The binder covered a mostly helical surface of a DUF3572 domain-containing protein from an unclassified Shinella. Leucine, phenylalanine and glycine residues formed a nonpolar patch, bordered by charged side chains, histidines and a glycine-rich tail.

Target sequence: MKSQKDTAAGQDADATAVAILGWLAGEPELLSRFLALTGVSPAEVRSAVNDPGFLAGLLDFLMSHEPTLIAFSEATGIAPEAVVNAHSILSGPFGGGDV

Starting antibody Fv: VH: QVQLVQSGAEVKKPGSSVKVSCKASGGSISDFVIGWVRQAPGQGLEWVGSVLPLYDVTNYARKFQGRVTITADKSSNIAYMELTSLRFEDTAVYYCARGPDRDDDDDYYDYLFLMGVWGQGTTVTVSS VL: QSALTQPPSASGSPGQSVTISCTGTYNDIKRSNLVSWYQQHAGKVPKLMIFEVSKRPSGVPDRFSGSKSGNTASLTVSGLQAEDEADYYCSSGNFFRRSVVFGGGTKLTVL

A model of the two together, with the target as the first chain:
């Protein structure tokens, strides 16, 4: 039952979310905005990456603002569809609505 | 500037379904989250769920999982909320709402959770 | 039921200030800056008054202000006017939960 989130697809979704955080590290105003919206302090970021809710939050942040999502995609080569798919995987069946 | 106009009141029997529409004019819904909130008579606001039409991403309150489907038709600029297996406690006014316009402040990243423009509400009455 | 607790009622005289509290968990209020306040007059649709704890949308008078301390968010209405008589709801959004929760509402009466 939990194996699907512990699979290669789940690890790819985690990697996509972590790539967003890596990109935000070069975008200090956006990173500061994300941390302010979520209430995560800079000191908490390292431990927060182990929290699936934090990783899902990075995906939500981009998906809720299309110009930012496009900028990320252009900078990294990661397609917007990959971000949407990662969000679906990390959000789980009860948090993200229907299949 | 944008306006949301909802479909008319519905009277339904228990066990049936209702589908409420929410048509936007004066602005697109494509890249905005459309939220659905209900209010039972004399009660407070209760979030039902949302859709981001651009990517067809939905979120539902746990209470409604399995009974609600929220969709959007980007070409017609209409969002829908369908609630099935209706019960007496589903009697409420159902509102759709869109996030605020971005033109005044490009710093808005709280669109998933803000309901800045509201439809007029659709009364759904479940009675036998 | 509600993850956010508001007093059921509040009151003040014209010209006074009134503060409505909204208490939640660490994750709903203290950690999250996605706290909003909605005003609803009887028979009307809700109106967004405050977002991101303390920001006002265009067209909302500056006598409406928001803040938070610990697990409690507060809406303060200063210079109270008769038109401020309404129900007020706090809400919390959270990127991690991908949902919105509302407080139970506070009926503000202007005496």
């Amino acid at each position: 039952m939990k194996s699907q989130k512990d699979t290669a697809a789940g690890q790819d979704a985690d990697a996509t979310a972590v790539a967003i955080l890596g990109w935000l590290a070069g975008e200090p105003e956006l990173l500061s905005r994300f941390l302010a919206l979520t209430g995560v302090s800079p000191a908490e970021v390292r431990s927060a990456v182990n929290d699936p809710g934090f990783l899902a939050g990075l995906l939500d942040f981009l998906m809720s603002h299309e110009p930012t999502l496009i900028a990320f995609s252009e900078a990294t080569g990661i397609a917007p569809e990959a971000v949407v798919n990662a969000h679906s995987i990390l959000s789980g069946p009860f948090g993200g609505g229907d299949v | 500037q944008v306006q949301l106009v909802q479909s008319g009141a519905e009277v339904k029997k228990p066990g049936s379904s209702v589908k409420v529409s929410c048509k936007a004019s004066g602005g697109s819904i494509s890249d905005f989250v459309i939220g659905w909130v209900r209010q039972a008579p004399g009660q407070g606001l209760e979030w039902v769920g949302s859709v981001l039409p651009l990517y067809d991403v939905t979120n539902y309150a746990r209470k409604f999982q399995g009974r609600v489907t929220i969709t959007a038709d980007k070409s017609s600029n209409i969002a829908y909320m369908e609630l099935t297996s209706l019960r007496f406690e589903d009697t409420a006014v159902y509102y759709c709402a869109r996030g605020p316009d971005r033109d005044d402040d490009d710093d808005y990243y709280d669109y998933l959770f803000l309901m800045g423009v509201w439809g007029q509400g659709t009364t759904v009455t479940v009675s036998s | 039921q509600s993850a956010l607790t508001q007093p059921p009622s509040a009151s003040g005289s014209p010209g006074q200030s009134v503060t409505i509290s909204c208490t939640g968990t660490y994750n709903d209020i203290k950690r999250s800056n996605l706290v909003s306040w909605y005003q609803q007059h009887a028979g009307k649709v809700p109106k967004l008054m405050i977002f991101e704890v303390s920001k006002r949308p265009s067209g909302v008078p500056d006598r409406f202000s928001g803040s938070k301390s610990g697990n409690t968010a507060s809406l303060t209405v200063s210079g109270l006017q008769a038109e401020d008589e309404a129900d007020y709801y706090c809400s919390s959004g959270n990127f991690f939960r991908r949902s919105v929760v509302f407080g139970g509402g506070t009926k503000l009466t202007v005496l």

All structures and binding effects described here came from a prediction model, and none was measured in a laboratory. H: and L: mark the binder's heavy and light chains, and target residues have no prefix. Numbering is sequential along each chain. The starting design served as the initial running best.

## Trial 1: H:Phe32Tyr, H:Asp107Ser

H:Phe32 in CDR-H1 had no stable target contact, while H:Asp107 in CDR-H3 made a backbone hydrogen bond to Arg33. The pair of substitutions was predicted to be tolerated, leaving the running best unchanged. Neither new residue held a contact, which suggested that this hydrogen bond was dispensable.

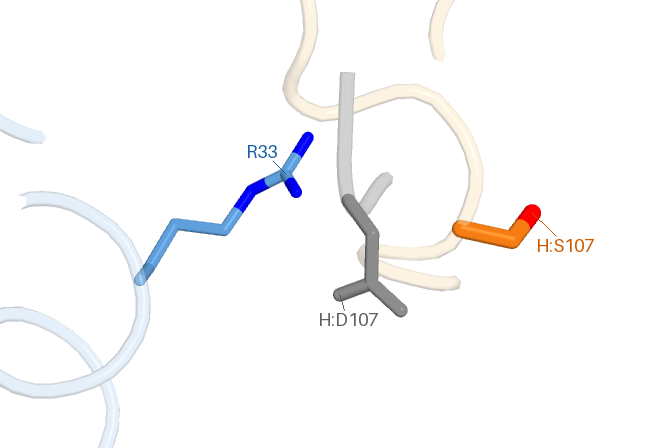
H:Asp107Ser near Arg33, with the old side chain in gray, the new one in orange and the target in blue. The close-ups each come from a single predicted structure, whose polar contacts are dashed; the text counts only contacts that most of the models share.

## Trial 2: H:Asp107Gln, H:Tyr109Lys, L:Ser32Gly

Alongside H:Asp107 and its bond to Arg33, H:Tyr109 packed against Leu30, Arg33, Phe61 and His65. L:Ser32 in CDR-L1 grazed Leu37. The variant scored level with the running best and was not kept. H:Gln107 brushed His65, H:Lys109 packed only on Arg33, and L:Gly32 lightly touched Ala36 through Gly39. The tyrosine's broad packing apparently could be given up, at least in this combination.

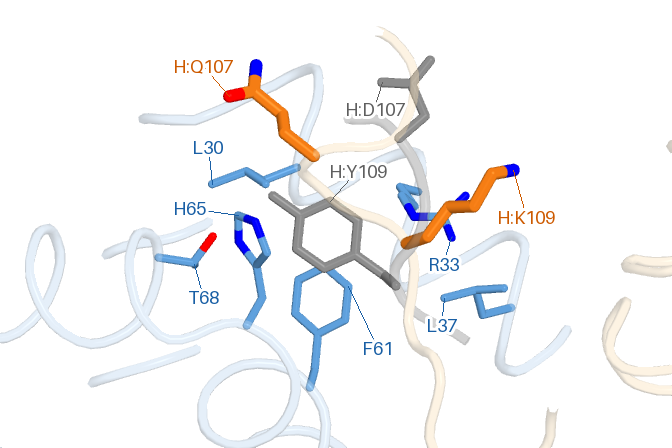
H:Tyr109Lys and H:Asp107Gln with Leu30, Arg33, Phe61 and His65.

## Trial 3: H:Leu52Phe, H:Asp110Ser

H:Leu52 in CDR-H2 grazed Met63, and H:Asp110 in CDR-H3 had no lasting contact. Together the substitutions were expected to enhance affinity, and the variant became the running best. H:Phe52 lightly touched Met63 and Ser64, as H:Ser110 did Arg33 and Leu37. A larger nonpolar side chain or one less charge in an acidic loop may have helped, but these faint contacts did not settle it.

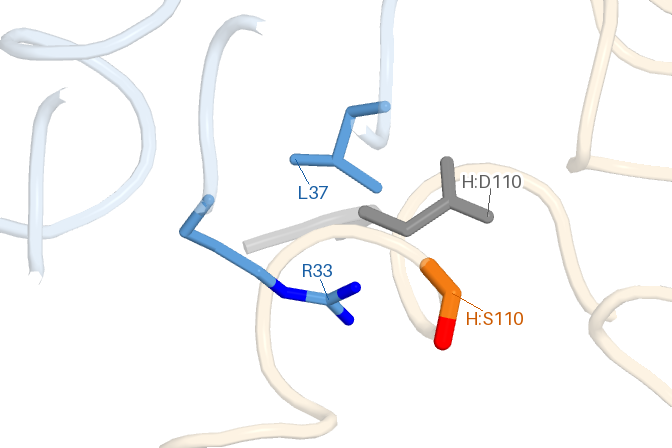
H:Asp110Ser beside Arg33 and Leu37.

## Trial 4: H:Leu54His

H:Leu54 in CDR-H2 had rested against Glu66 in the starting design but had no steady contact in the running best. With histidine there, the binder was predicted to bind more weakly, and the leucine stayed. The histidine made no steady contact either, leaving the loss unexplained.

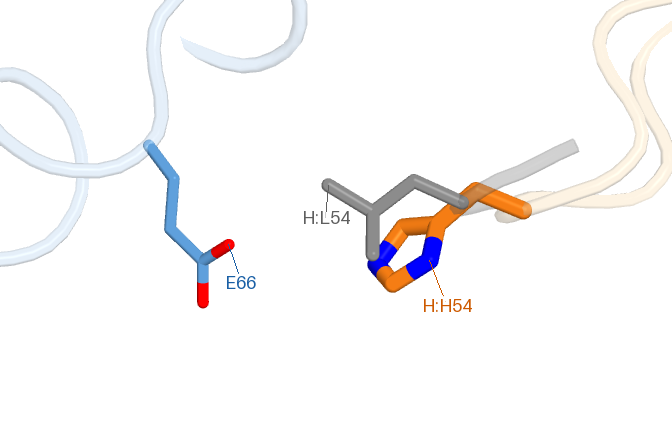
H:Leu54His near Glu66.

## Trial 5: H:Val57Glu, H:Tyr109Thr

H:Val57 in CDR-H2 packed on His87, and H:Tyr109 lay against Leu37, Phe61 and His65. The model judged this variant far less likely to bind, and it was dropped. It could not be placed reliably on the target, so its contacts were unknown. Putting a charge at a nonpolar packing position could have been costly, as could shrinking the tyrosine, and the trial did not separate them.

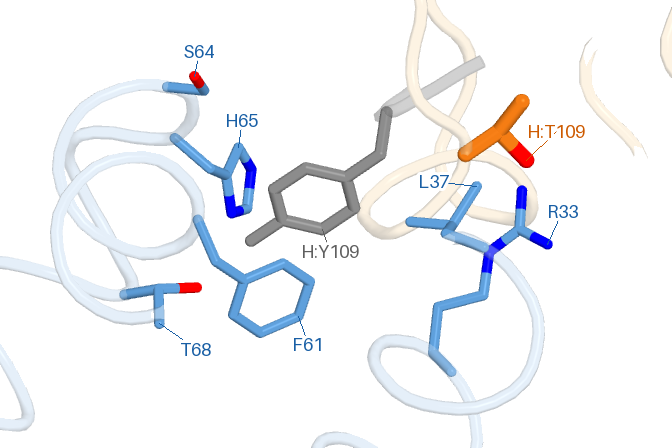
H:Tyr109Thr with Leu37, Phe61 and His65, the variant overlaid on the earlier design's pose.

## Trial 6: L:Ser32Ile

L:Ser32 had no persistent contact in the running best. Isoleucine was predicted to be damaging and was not adopted. It skimmed Leu37, Thr38 and Gly39. Elsewhere, H:Tyr109 gained packing on Arg33 and L:Arg97 on Asp98, but L:Phe95 lost Gly57. The larger nonpolar side chain may have disturbed how the light chain sat on the nonpolar patch.

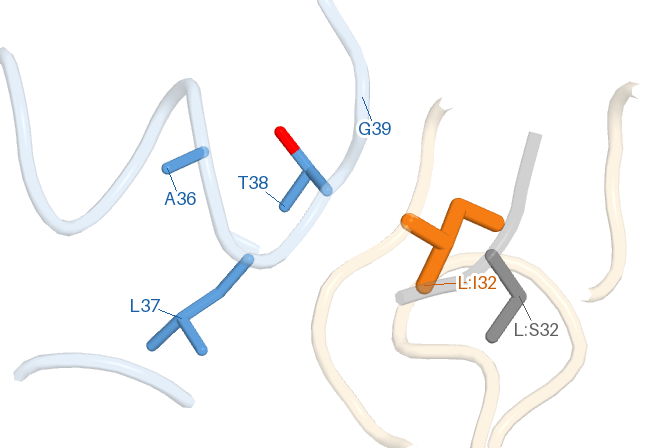
L:Ser32Ile beside Ala36, Leu37, Thr38 and Gly39.

## Trial 7: L:Arg31Lys

L:Arg31 in CDR-L1 packed against Gly39, in a target loop. The lysine variant was predicted to bind more tightly and became the running best. L:Lys31 made light contact with Thr38, Gly39 and Glu44, while H:Tyr109 gained packing on Arg33. Lysine kept the positive charge with a smaller end group, which perhaps fitted better near the acidic Glu44.

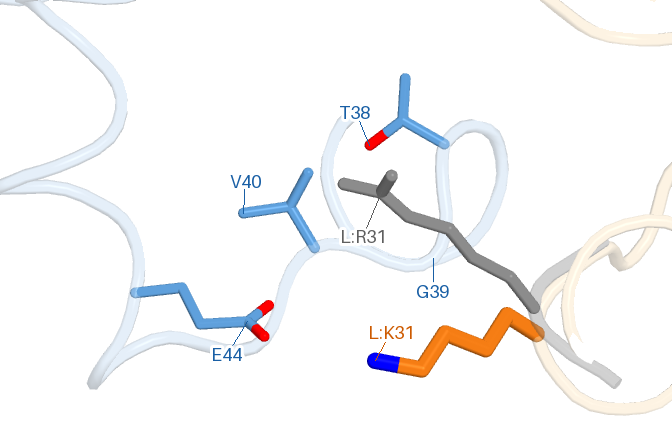
L:Arg31Lys with Thr38, Gly39, Val40 and Glu44.

## Trial 8: H:Arg102Phe

H:Arg102 in CDR-H3 had no stable contact with the target. Its replacement scored far below the running best and was discarded. The phenylalanine made no contact either, but H:Asp107 lost a salt bridge to Arg33, and H:Asp106 switched its backbone hydrogen bond from His65 to Arg33. The arginine may have helped to shape this aspartate-rich loop by offsetting its charge.

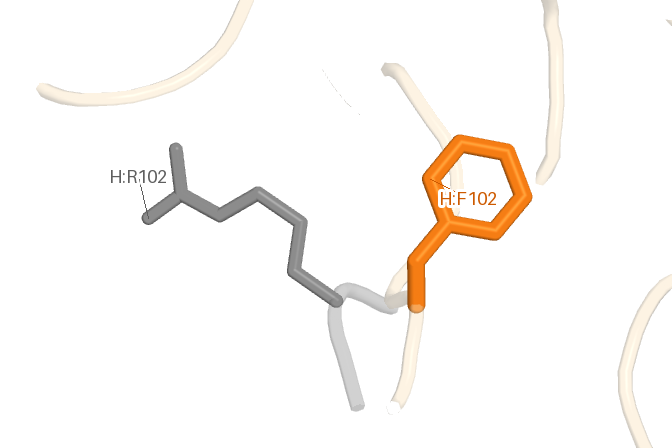
H:Arg102Phe, with no target residue close enough to be drawn.

## Trial 9: L:Ser32Thr

L:Ser32 still had no steady contact. Threonine was predicted to be tolerated, without displacing the running best. It formed a hydrogen bond to the backbone of Leu37, for no evident gain. Taken with the glycine and isoleucine variants, this suggested a position suited to small or polar residues.

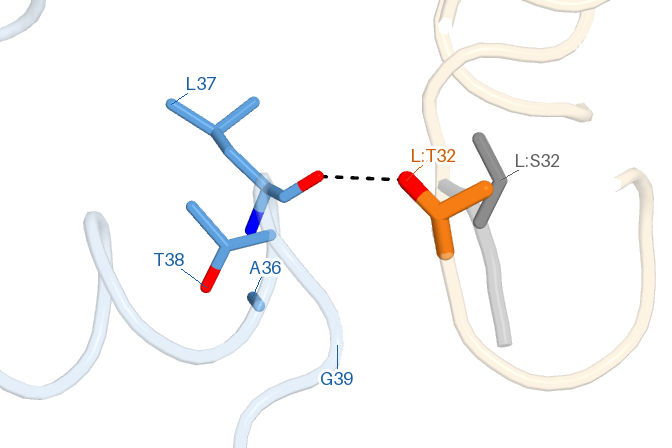
L:Ser32Thr next to Leu37, Thr38 and Gly39.

## Trial 10: H:Arg102Phe, H:Tyr109Asn, H:Tyr111Thr

Within CDR-H3, H:Arg102 and H:Tyr111 had no steady contacts. H:Tyr109 packed on Leu30, Arg33, Leu37, Phe61 and His65 and hydrogen-bonded to Thr68. The combination was expected to reduce affinity sharply and was set aside.

H:Asn109 hydrogen-bonded to Arg33, Ser64 and the Phe61 backbone and packed on Leu37 and Phe61, while the other new residues made no stable contact. H:Asp106 and H:Asp107 changed partners or lost them as in trial 8. Since H:Arg102Phe alone had caused a large drop, little could be concluded about the asparagine.

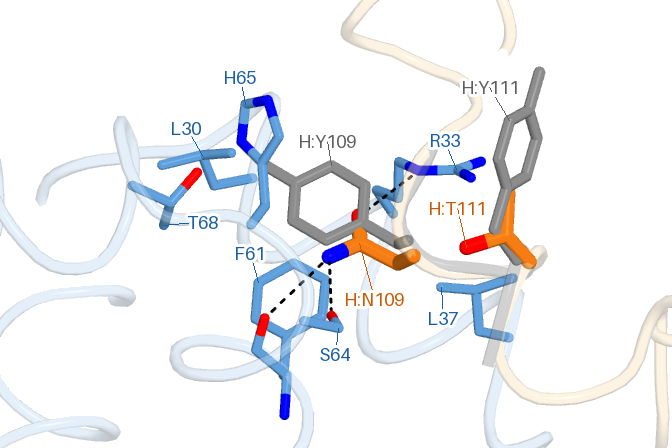
H:Tyr109Asn and H:Tyr111Thr with Arg33, Leu37, Phe61, Ser64 and His65.

## Trial 11: H:Arg102Phe, H:Tyr111Thr

Neither H:Arg102 nor H:Tyr111 was in steady contact with the target. This variant was predicted to bind more weakly, so the running best stood.

H:Thr111 grazed Ser64. New hydrogen bonds joined H:Tyr55 to the Met63 backbone and H:Asp105 to His65, but H:Asp106 and H:Tyr108 lost His65, and H:Asp107 again lost its salt bridge. The threonine seemed to soften the cost of H:Arg102Phe without cancelling it.

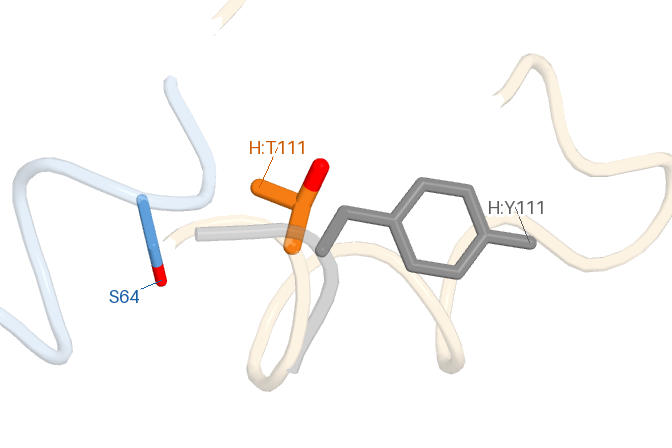
H:Tyr111Thr near Ser64.

## Trial 12: H:Asp103Lys, H:Tyr109Asn, H:Gly116Ile

H:Asp103 and H:Gly116 in CDR-H3 had no steady contacts, whereas H:Tyr109 retained its broad packing and its bond to Thr68. These substitutions were predicted to be strongly advantageous, and the variant became the running best.

The binder shifted on the target. H:Lys103 packed on Glu66, and H:Arg102 now engaged that residue through packing, a salt bridge and a backbone-to-backbone hydrogen bond. H:Asn109 made a backbone hydrogen bond to Arg33 and both packed on and hydrogen-bonded to His65. H:Ile116 held no contact. H:Asp106 and H:Tyr108 lost His65, and H:Asp107 lost its salt bridge to Arg33.

Reversing a negative charge plausibly let the loop approach Glu66, although no single substitution could be credited. Losing the H:Asp107 salt bridge was evidently compatible with a gain.

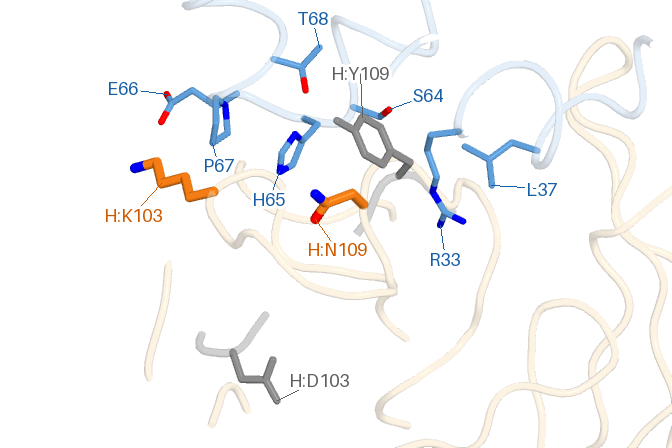
H:Tyr109Asn and H:Asp103Lys with Arg33, His65 and Glu66.

## Trial 13: H:Lys103Arg, H:Tyr111Phe, L:Arg98Met

H:Lys103 packed on Glu66, and H:Tyr111 now lay against Leu37. L:Arg98 in CDR-L3 formed a salt bridge with Asp60 and hydrogen bonds to His87 and Ser91. The variant scored below the running best and was not carried forward.

H:Arg103 kept the Glu66 packing, H:Phe111 only brushed Leu37, and L:Met98 held no contact. H:Val57 lost His87, and the hydrogen bonds from H:Asn109 to His65 and from H:Ser110 to the Phe61 backbone disappeared. Methionine cannot supply arginine's charge or hydrogen-bond donors, making it a likely but unproven cause.

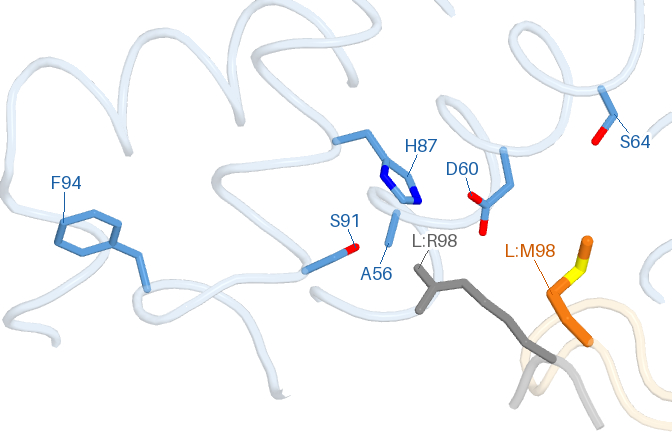
L:Arg98Met with Asp60, His87 and Ser91.

## Trial 14: H:Tyr111Arg

H:Tyr111 packed against Leu37. Arginine made the design less likely to bind, by the model, and the tyrosine stayed. H:Arg111 found no steady partner, H:Asn109 lost its hydrogen bonds to Arg33 and His65, and H:Ser110 lost its bond to Phe61. In this pose the tyrosine probably steadied its neighbours, and a positive charge may have been ill-suited to a site near Leu37 and Arg33.

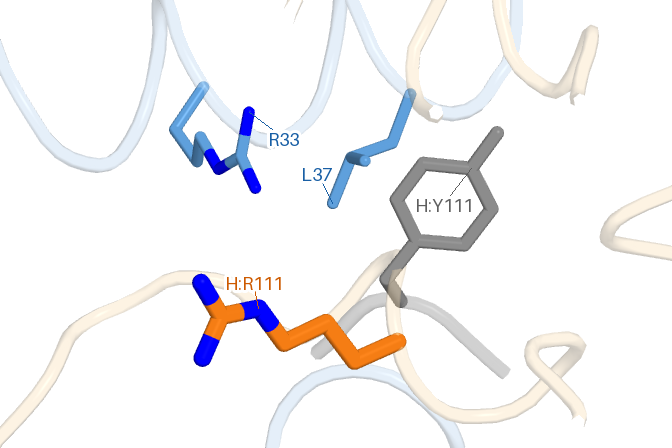
H:Tyr111Arg beside Arg33 and Leu37.

## Trial 15: L:Lys31Arg, L:Leu34Ile, L:Phe96Val

In CDR-L1, L:Lys31 now hydrogen-bonded to the Gly39 backbone and formed a salt bridge with Glu44, and L:Leu34 packed on Leu37. L:Phe96 in CDR-L3 covered Thr38, Val40, Gly53, Phe54 and Gly57. The set was predicted to be severely damaging and was dropped.

The pose moved, with L:Arg31 pairing with Asp51, L:Ile34 just touching Leu37, and L:Val96 grazing Gly53 and Gly97. L:Asn33 gained packing on Ala36, but H:Ser110 lost Phe61 and H:Leu112 lost Ser64. Valine was probably too short to fill the space over the target's glycines, though the set also undid the favorable substitution of trial 7.

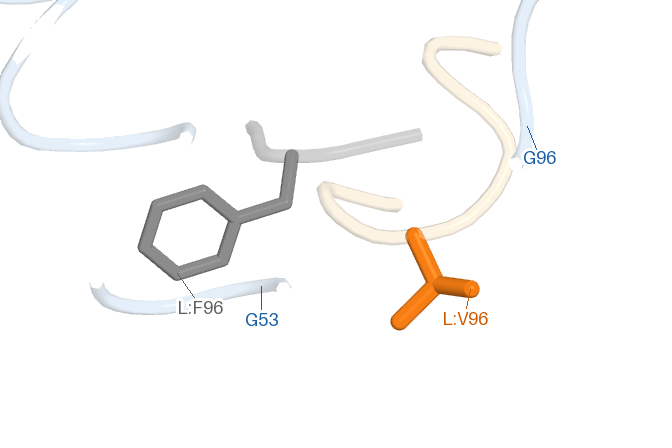
L:Phe96Val with the target's Gly53 and Gly96, the old binder overlaid on the new pose.

## Trial 16: H:Thr58Val, H:Asp107Glu, L:Phe96Met

H:Thr58 in CDR-H2 skimmed Phe94, Gly95 and Gly96 of the target's tail. H:Asp107 made a backbone hydrogen bond to Arg33, and L:Phe96 covered the nonpolar patch. Affinity was expected to stay about the same, and the running best was retained.

H:Val58 had no steady contact and H:Glu107 grazed Arg33, while L:Met96 still packed on Thr38, Val40, Gly53 and Phe54. H:Arg102 gained packing on Ser64 and L:Arg97 a salt bridge to Asp51, but H:Tyr111 lost Leu37. Methionine's long nonpolar side chain appeared able to do most of the ring's work.

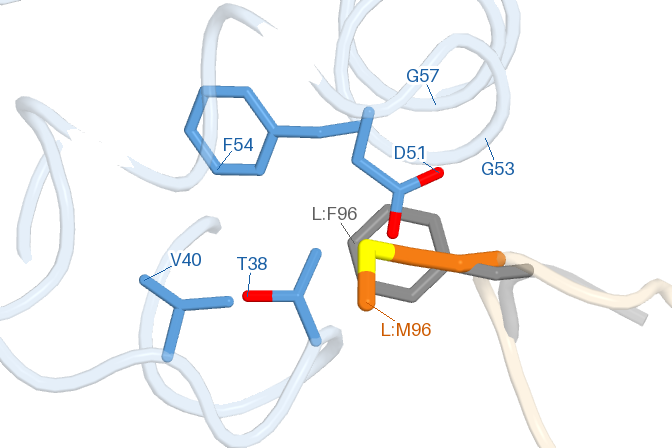
L:Phe96Met with Thr38, Val40, Gly53, Phe54 and Gly57.

## What the target wanted from a binder

The best design overall came from trial 12 and carried H:Leu52Phe, H:Asp103Lys, H:Tyr109Asn, H:Asp110Ser, H:Gly116Ile and L:Arg31Lys. It scored far above the starting design, and its interface was predicted with confidence.

Final sequence: VH: QVQLVQSGAEVKKPGSSVKVSCKASGGSISDFVIGWVRQAPGQGLEWVGSVFPLYDVTNYARKFQGRVTITADKSSNIAYMELTSLRFEDTAVYYCARGPDRKDDDDYNSYLFLMIVWGQGTTVTVSS VL: QSALTQPPSASGSPGQSVTISCTGTYNDIKKSNLVSWYQQHAGKVPKLMIFEVSKRPSGVPDRFSGSKSGNTASLTVSGLQAEDEADYYCSSGNFFRRSVVFGGGTKLTVL

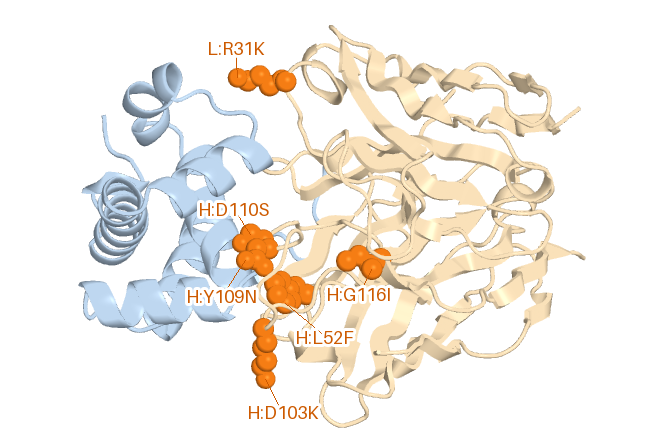
The final complex, with the target in pale blue, the binder in pale orange and the side chains that differ from the start as orange spheres.

The predictions favored sizeable nonpolar side chains over the patch around Leu37, Thr38, Phe54, Gly57 and Phe61. L:Phe95, L:Phe96, L:Leu34 and H:Tyr111 supplied them, and methionine appeared acceptable at L:96. H:Phe52, H:Tyr55, H:Val57 and H:Leu112 extended the packing across Asp60, Met63, Ser64, Val84 and His87.

Around that patch, the model favored positive residues facing the target's acids: H:Arg102 and H:Lys103 at Glu66, L:Lys31 at Glu44, and L:Arg98 at Asp60. L:Glu52 paired with Arg33, and the small polar H:Asn109 and H:Ser110 hydrogen-bonded to His65 and the Phe61 backbone. H:107 seemed permissive. Many of these preferences rested on modelled contacts or combined substitutions.

The clearest substitutions to avoid, each predicted to be damaging alone, were H:Arg102Phe, H:Tyr111Arg, H:Leu54His and L:Ser32Ile. H:Val57Glu, H:Tyr109Thr, L:Arg98Met and L:Phe96Val were suspect only as parts of lower-scoring combinations. The predictions also cautioned against treating a residue as free to change merely because it made no target contact.